# Shaping a minibinder against Ferredoxin-4

The binder covered a patch of Ferredoxin-4 (Ferredoxin IV, from unclassified Candidatus Peregrinibacteria) made of a cysteine-bearing loop and a neighboring helix with both hydrophobic and charged side chains. Every structure and binding outcome below was computed, and none was measured.

Target sequence: MPKITNKTTGAGAECAAGVSFREVAQSQNLDIPFGCESGICSTCLIHIRSGAENLNPKTEQEEFTLEAREAGPEVRLGCQCIVNGDIEFEQ

Starting binder, 81 residues: GPEDVKFQKFIIKNMSEIIPTPEEEKKYLRFFKLFKDFREKNLSSEKLKELEELVKGKKELSRKELNEVVDAAIEILEEAQ

Predicted structure:
Amino acid sequence: MPKITNKTTGAGAECAAGVSFREVAQSQNLDIPFGCESGICSTCLIHIRSGAENLNPKTEQEEFTLEAREAGPEVRLGCQCIVNGDIEFEQ
Amino acid sequence: GPEDVKFQKFIIKNMSEIIPTPEEEKKYLRFFKLFKDFREKNLSSEKLKELEELVKGKKELSRKELNEVVDAAIEILEEAQ
């Protein structure tokens, strides 16, 4: 089962492949804030430290938002992420 | 062109700095759909200048200003259809 690890807090969770990051983070109390679900806001911004290839590609709106904020290539919006394998991230 | 990308980037950045209400989120998504259609079909230089005037001289937008700009931009873009 995919394992997601918040390196900022040390919290981790296991999930089924293909589950939304937001759903896992909220149901497993990983303490990630979420504002919108469309990728318009940046409240759920995270830095992927390992396993980026285990996430879906950035969505179109996510790319627009991250580009406008001049975010680095490791940055994702958690609300746009689908988890397909192990990841480590920071807040 | 580069001016339409610049306008869009400015709006997106300001939107990304707030947590929208559900109603605001719906409006912002409509703006993005209308602006995408505008860029893909027929980029009118006159309509783009009208959009740019909405934000002329501003370095950032308050939440109130952002909503006023988006409301006005939607009207301009609906006329461009």

The binder presented its first two helices and the loop between them. Each variant was built on the current lead, initially this starting design, and compared with it. Replaced residues always belong to the binder, and their partners to the target.

## Around the target's cysteine loop

The first variant changed Ser16 to Gly and Glu25 to Met. Ser16, in helix 1, had hydrogen-bonded to target Ser42 and Arg69, and Glu25, in helix 2, to target Ser38. The pair seemed highly unfavorable to predicted binding. No reliable complex emerged, perhaps because neither new side chain could replace those polar links.

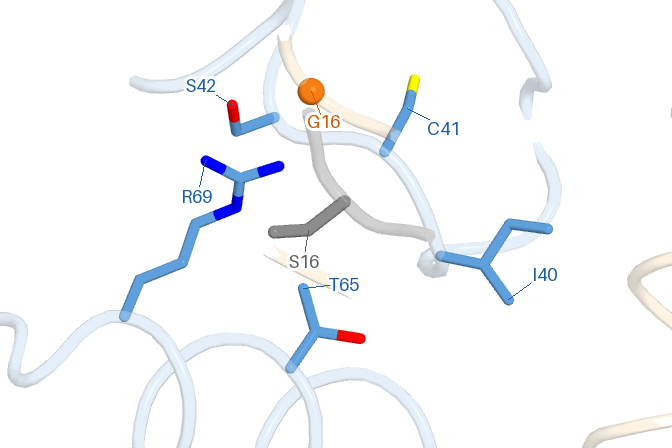
Ser16 to Gly near target Ser42 and Arg69, with the old side chain gray, the new one orange and target residues blue. Each close-up shows one of several predicted models, with close polar atoms joined by dashes; the text follows the consensus of the predictions, so the two can differ.

Next came Ile18 to Leu, Ile19 to Val, Pro20 to Tyr and Leu29 to Met. The first three, in the connecting loop, had respectively grazed target Cys41 and rested against Gly35 and Cys36, while Leu29 met Ser38 and Ile40. These replacements strongly disfavored modelled binding. The binder's placement became uncertain, and exchanging a rigid proline for a bulky ring may have distorted the loop.

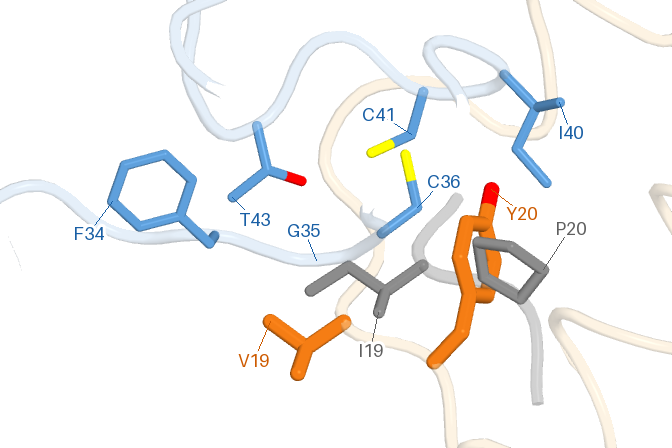
Pro20 to Tyr and Ile19 to Val beside target Gly35 and Cys36.

Glu17 to Lys and Ile18 to Tyr altered loop residue 18 and its helix neighbor, which had only brushed target Cys41 and Arg69, respectively. In this binder, they reduced predicted binding. Lys17 found no steady partner, Tyr18 stayed peripheral, and Ser16 lost its backbone-to-backbone bond with target Ser42. A positive charge near Arg69 may have contributed.

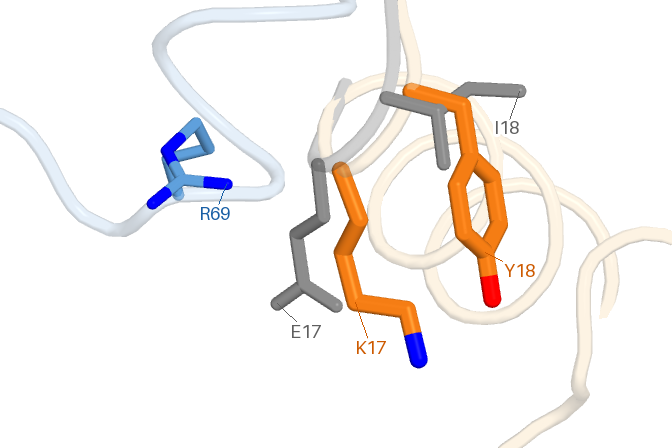
Ile18 to Tyr and Glu17 to Lys, with target Arg69.

Another variant combined Met15 to Glu, Glu25 to Arg, Tyr28 to Phe and Leu29 to Ala. Met15, Tyr28 and Leu29 had surrounded target Ile40, beside the Glu25 bond to Ser38. The binder ended up binding far worse in the prediction, with no dependable pose. Adding charge and removing hydrophobic bulk probably left Ile40 poorly covered.

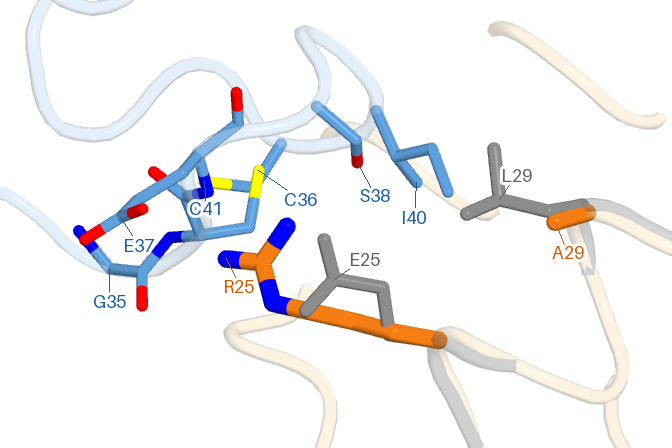
Glu25 to Arg and Leu29 to Ala near target Ser38 and Ile40, overlaid on the earlier pose.

Ser16 to His, Glu25 to Gln, Leu29 to Gly and Phe32 to Trp involved the partners of target Ser42 and Ser38, along with two residues against Ile40. Placed in the current lead, they shifted computed binding sharply downward. The complex was unresolved. Histidine may have crowded the serine's site, and glycine tends to destabilize a helix.

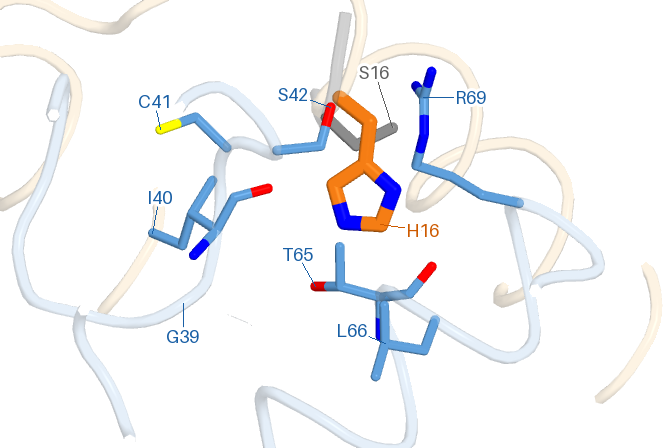
Ser16 to His near target Ser42 and Arg69, overlaid on the earlier pose.

The same positions, with the same original contacts, then received Ser16 to Thr, Glu25 to His, Leu29 to Thr and Phe32 to Leu. This set appeared very unfavorable to predicted binding and gave no trustworthy arrangement. Threonine retained a hydroxyl at 16, but that did not suffice amid the other changes.

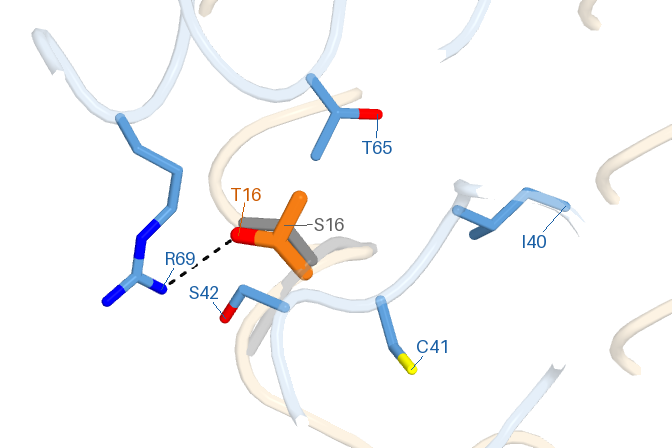
Ser16 to Thr beside target Ser42, Thr65 and Arg69.

## Across the target's helix and loop

Gln8 to Leu and Phe32 to Met came together. Gln8, in helix 1, had skimmed target Phe64, while Phe32, in helix 2, lay against Ile40 and Gln61. The pair favored modelled binding and became the current lead. Both new side chains reached Phe64, Met32 kept the Gln61 contact, and binder Lys36 settled against target Glu60. Better hydrophobic cover of the Phe64 ring was a plausible reason, though neither replacement was tested alone.

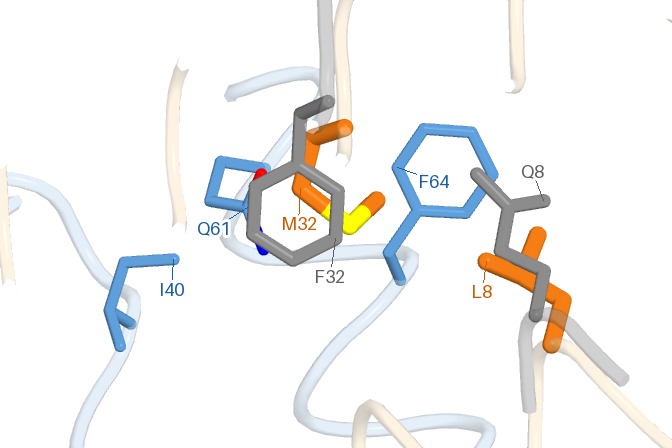
Phe32 to Met and Gln8 to Leu with target Ile40, Gln61 and Phe64.

Ile18 to Phe was paired with Glu25 to Ser. Ile18 had lightly touched target Cys41, whereas Glu25 bonded to both the backbone and side chain of Ser38. In this binder, the pair greatly reduced predicted binding. Phe18 gained nothing, and Ser25 merely grazed Cys36 and Ile40. Serine was probably too short to reach Ser38.

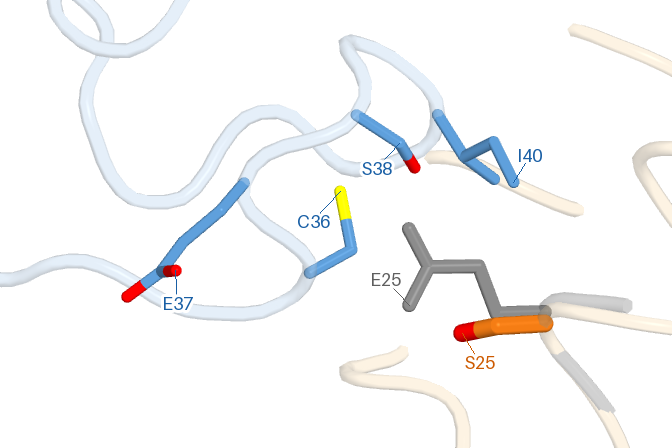
Glu25 to Ser near target Cys36, Ser38 and Ile40.

Ile12 to Lys and Ser16 to Pro changed successive turns of helix 1. Ile12 had nestled against target Phe64, Thr65 and Ala68, and Ser16 bridged Ser42 and Arg69. The binder was expected to bind much worse, and its position could not be established. Lysine likely suited the hydrophobic patch poorly, while proline lacks both a hydroxyl and a backbone amide hydrogen.

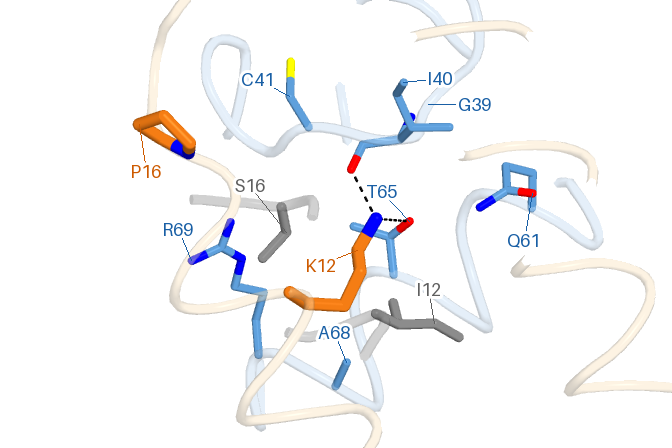
Ile12 to Lys and Ser16 to Pro near target Thr65, Ala68 and Arg69.

The following variant carried Ile12 to Val, Lys13 to Asp, Leu29 to Gln and Met32 to Gln. The first two had shared target Ala68, Leu29 covered Ser38 and Ile40, and Met32 met Gln61 and Phe64. Together they moved predicted binding steeply down. No convincing complex formed, plausibly because the hydrophobic face had become smaller and more polar.

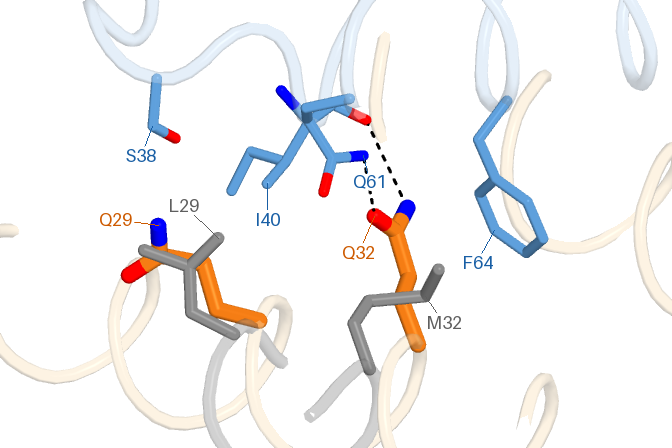
Met32 to Gln and Leu29 to Gln facing target Ile40, Gln61 and Phe64.

Ser16 to Asp and Pro20 to Ala replaced the link to target Ser42 and Arg69 and the contact with Cys36. They seemed unfavorable to computed binding. Even so, Asp16 formed a salt bridge with Arg69 and hydrogen bonds with Ser42 and Thr43, and Ala20 made a backbone bond with Gly35. Binder Ile12 left target Phe64 and Ala68, suggesting that the new bonds came at the expense of hydrophobic fit.

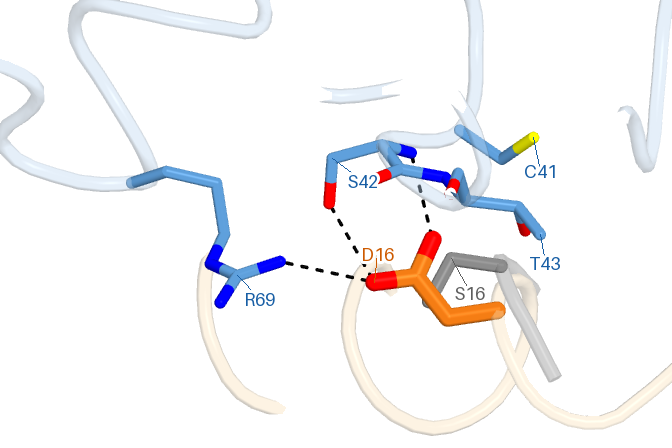
Ser16 to Asp with target Ser42, Thr43 and Arg69, the old binder overlaid on the new pose.

Lys13 to Glu and Glu17 to Asn altered a contact with target Ala68 and a glancing one with Arg69. These helix 1 replacements disfavored predicted binding. Glu13 only brushed Arg69, Asn17 had no steady partner, and Ile12 again lost Phe64 and Ala68. The helix may have slipped toward Arg69.

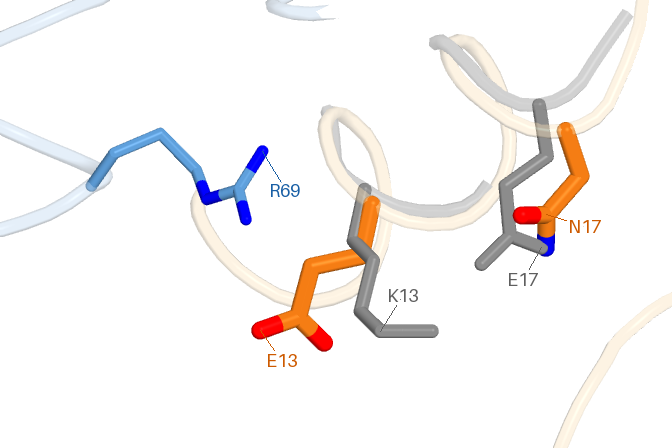
Lys13 to Glu and Glu17 to Asn near target Arg69, the old binder overlaid on the new pose.

## The rim and the binder's outer surface

Lys6 to Glu, Ile18 to Val, Lys26 to Glu and Lys59 to Glu followed. None of the lysines had steadily touched the target, and Ile18 just reached Cys41. In this binder, the set boosted predicted binding, and all four were carried forward. The glutamates stayed off the interface and Val18 remained marginal, so contacts did not explain the gain.

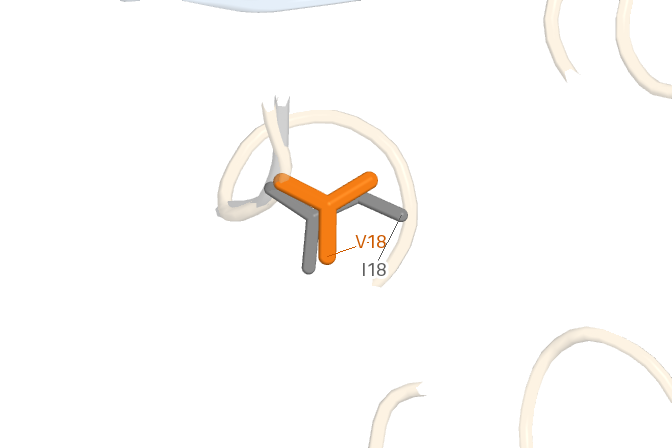
Ile18 to Val, with no target residue close enough to draw.

Glu50 to Lys and Glu52 to Arg lay in helix 3, where neither original residue had a target partner. The binder ended up binding better in the model, making this the current lead. The new residues also stayed clear. Elsewhere, binder Lys13, Glu25 and Leu29 gained contacts with target Ala68, Ile40 and Gln61, respectively, while others faded, including Leu8 with target Phe64. Any effect was presumably indirect. The preceding gain had added negative charge, so no simple net-charge rule fitted both.

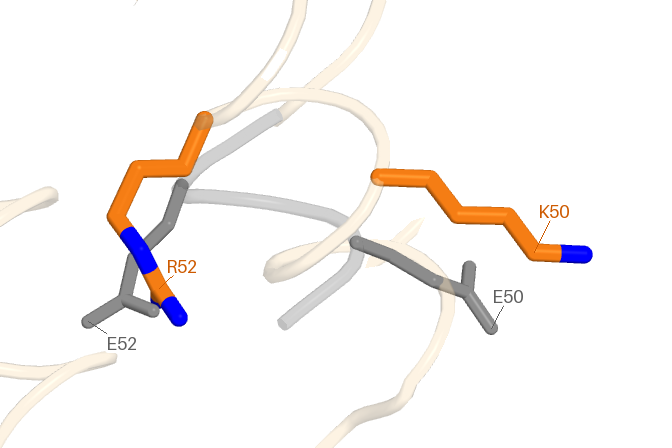
Glu50 to Lys and Glu52 to Arg, the old binder overlaid on the new pose, with no target residue close enough to draw.

## The contact face and its charged surroundings

Lys13 to Ser, Met15 to Phe, Ser16 to Arg and Ile19 to His changed a stretch that had run from target Ala68 past Ser42 and Ile40 to Gly35. Placed in the current lead, they shifted predicted binding far downward, leaving no credible pose. Arginine at 16 may have been both too large and repelled by target Arg69.

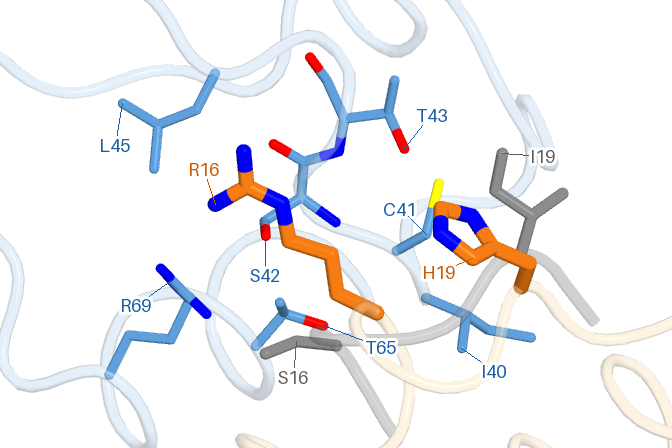
Ser16 to Arg and Ile19 to His near target Ser42 and Arg69, overlaid on the earlier pose.

Next were Lys9 to Phe, Pro20 to Ile, Leu29 to Gln and Lys36 to Asp. The lysines had formed salt bridges with target Glu67 and Glu60, respectively, while Pro20 met Cys36 and Leu29 met Ile40 and Gln61. The combination looked strongly unfavorable to modelled binding. Docking became uncertain, possibly because both bridges were forfeited and Asp36 would face another acid.

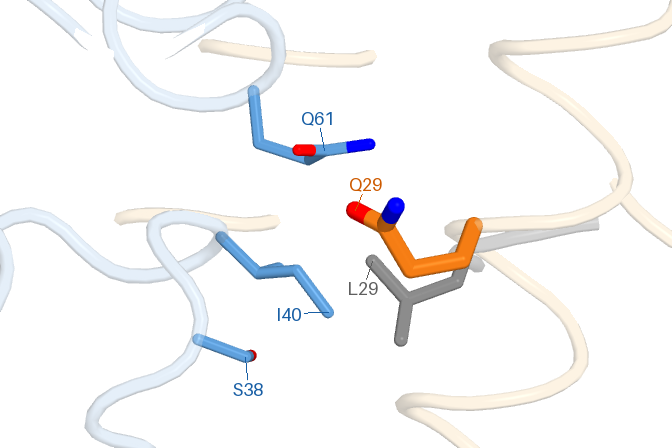
Leu29 to Gln near target Ile40 and Gln61, overlaid on the earlier pose.

Glu46 to Asp, in helix 3, and the binder's own Glu60 to Arg, in a loop, involved no steady target contacts. They had a roughly neutral influence on predicted binding and were not kept. Both new residues remained off the interface, which probably explained the indifference.

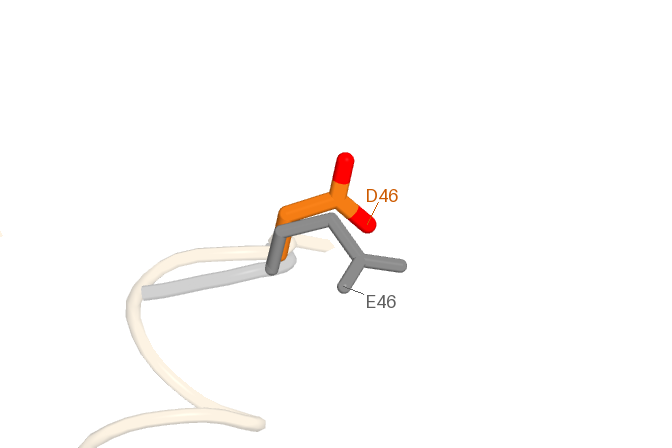
Glu46 to Asp, with no target residue close enough to draw.

Ile12 to Phe, Met15 to Gln, Tyr28 to Phe and Arg39 to Tyr were then combined. Ile12 had met target Phe64 and Ala68, Met15 and Tyr28 bordered Ile40, and Arg39 formed a salt bridge with Glu67. In this binder, they cut predicted binding severely. Phe12 touched Phe64 and Thr65, and Gln15 and Phe28 contacted Ile40, but Tyr39 found no partner and binder Lys9 also lost Glu67. Leaving that acid unpaired may have been costly.

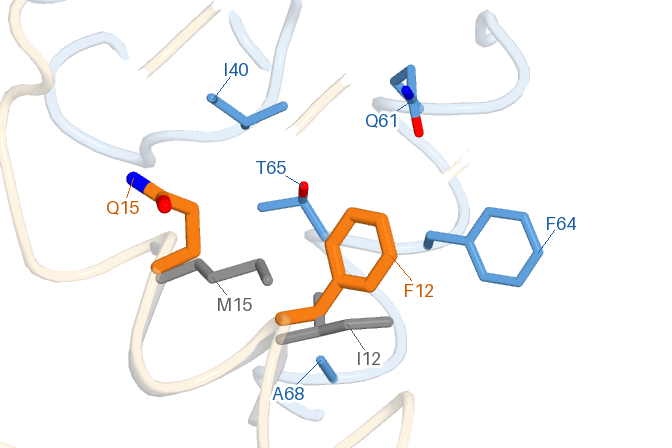
Ile12 to Phe and Met15 to Gln with target Ile40, Phe64 and Ala68.

Ser16 to Val, Leu29 to Ile, Phe35 to Leu and Arg39 to Leu replaced partners of target Ser42, Ile40, Phe64 and Glu67, respectively. The binder ended up with far weaker predicted binding. Val16 kept a backbone bond to Ser42 but no hydrogen bond to Arg69, Ile29 moved to Ser38, and both new leucines lost touch with the target. A new salt bridge from binder Glu17 to target Arg69 apparently could not compensate.

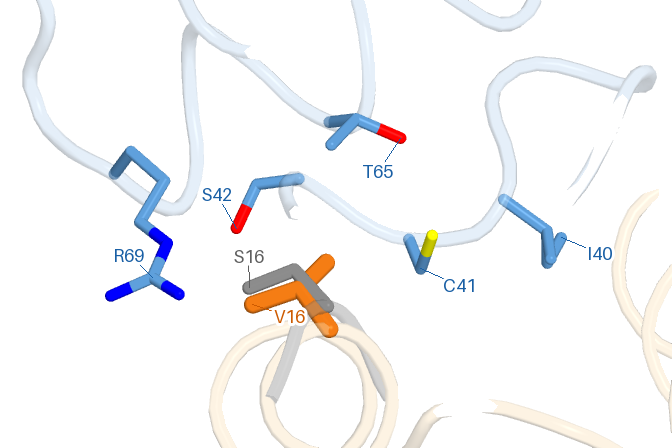
Ser16 to Val with target Ser42, Thr65 and Arg69.

## What this surface wants from a binder

The best design carried Lys6 to Glu, Gln8 to Leu, Ile18 to Val, Lys26 to Glu, Phe32 to Met, Glu50 to Lys, Glu52 to Arg and Lys59 to Glu. It was predicted to bind far better than the start, with a confidently modelled interface.

Final sequence: GPEDVEFLKFIIKNMSEVIPTPEEEEKYLRFMKLFKDFREKNLSSEKLKKLRELVKGKEELSRKELNEVVDAAIEILEEAQ

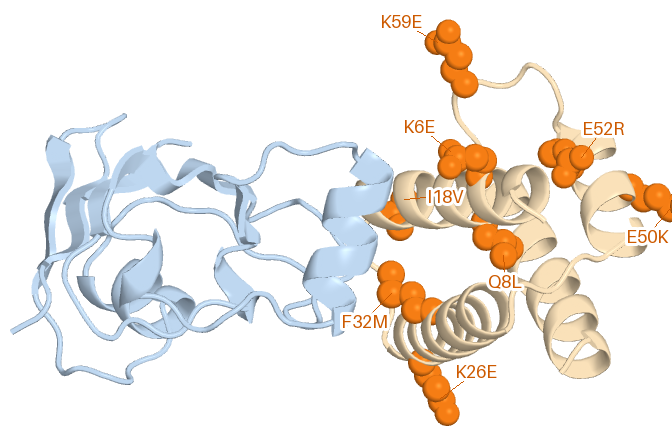
The final complex, with the target pale blue, the binder pale orange and side chains that differ from the start as orange spheres.

Because replacements always came in groups, individual preferences remain inferences. The predictions favored a small hydroxyl-bearing binder Ser16 between target Ser42 and Arg69, and a long, hydrogen-bonding Glu25 reaching target Ser38. Every variant altering either position fared worse.

They also favored hydrophobic cover, with binder Tyr28, Leu29 and Met32 around target Ile40, Ile12 and Phe35 against target Phe64, and Ile19 and Pro20 along target Gly35 and Cys36. At the rim, they favored positive side chains, with binder Lys9 and Arg39 at target Glu67, Lys36 at target Glu60, and Lys13 resting against target Ala68.

By these predictions, the things to avoid were polar or undersized residues in the hydrophobic center, bulk at binder position 16 or in the connecting loop, lost salt bridges, and extra hydrogen bonds that displaced helix 1.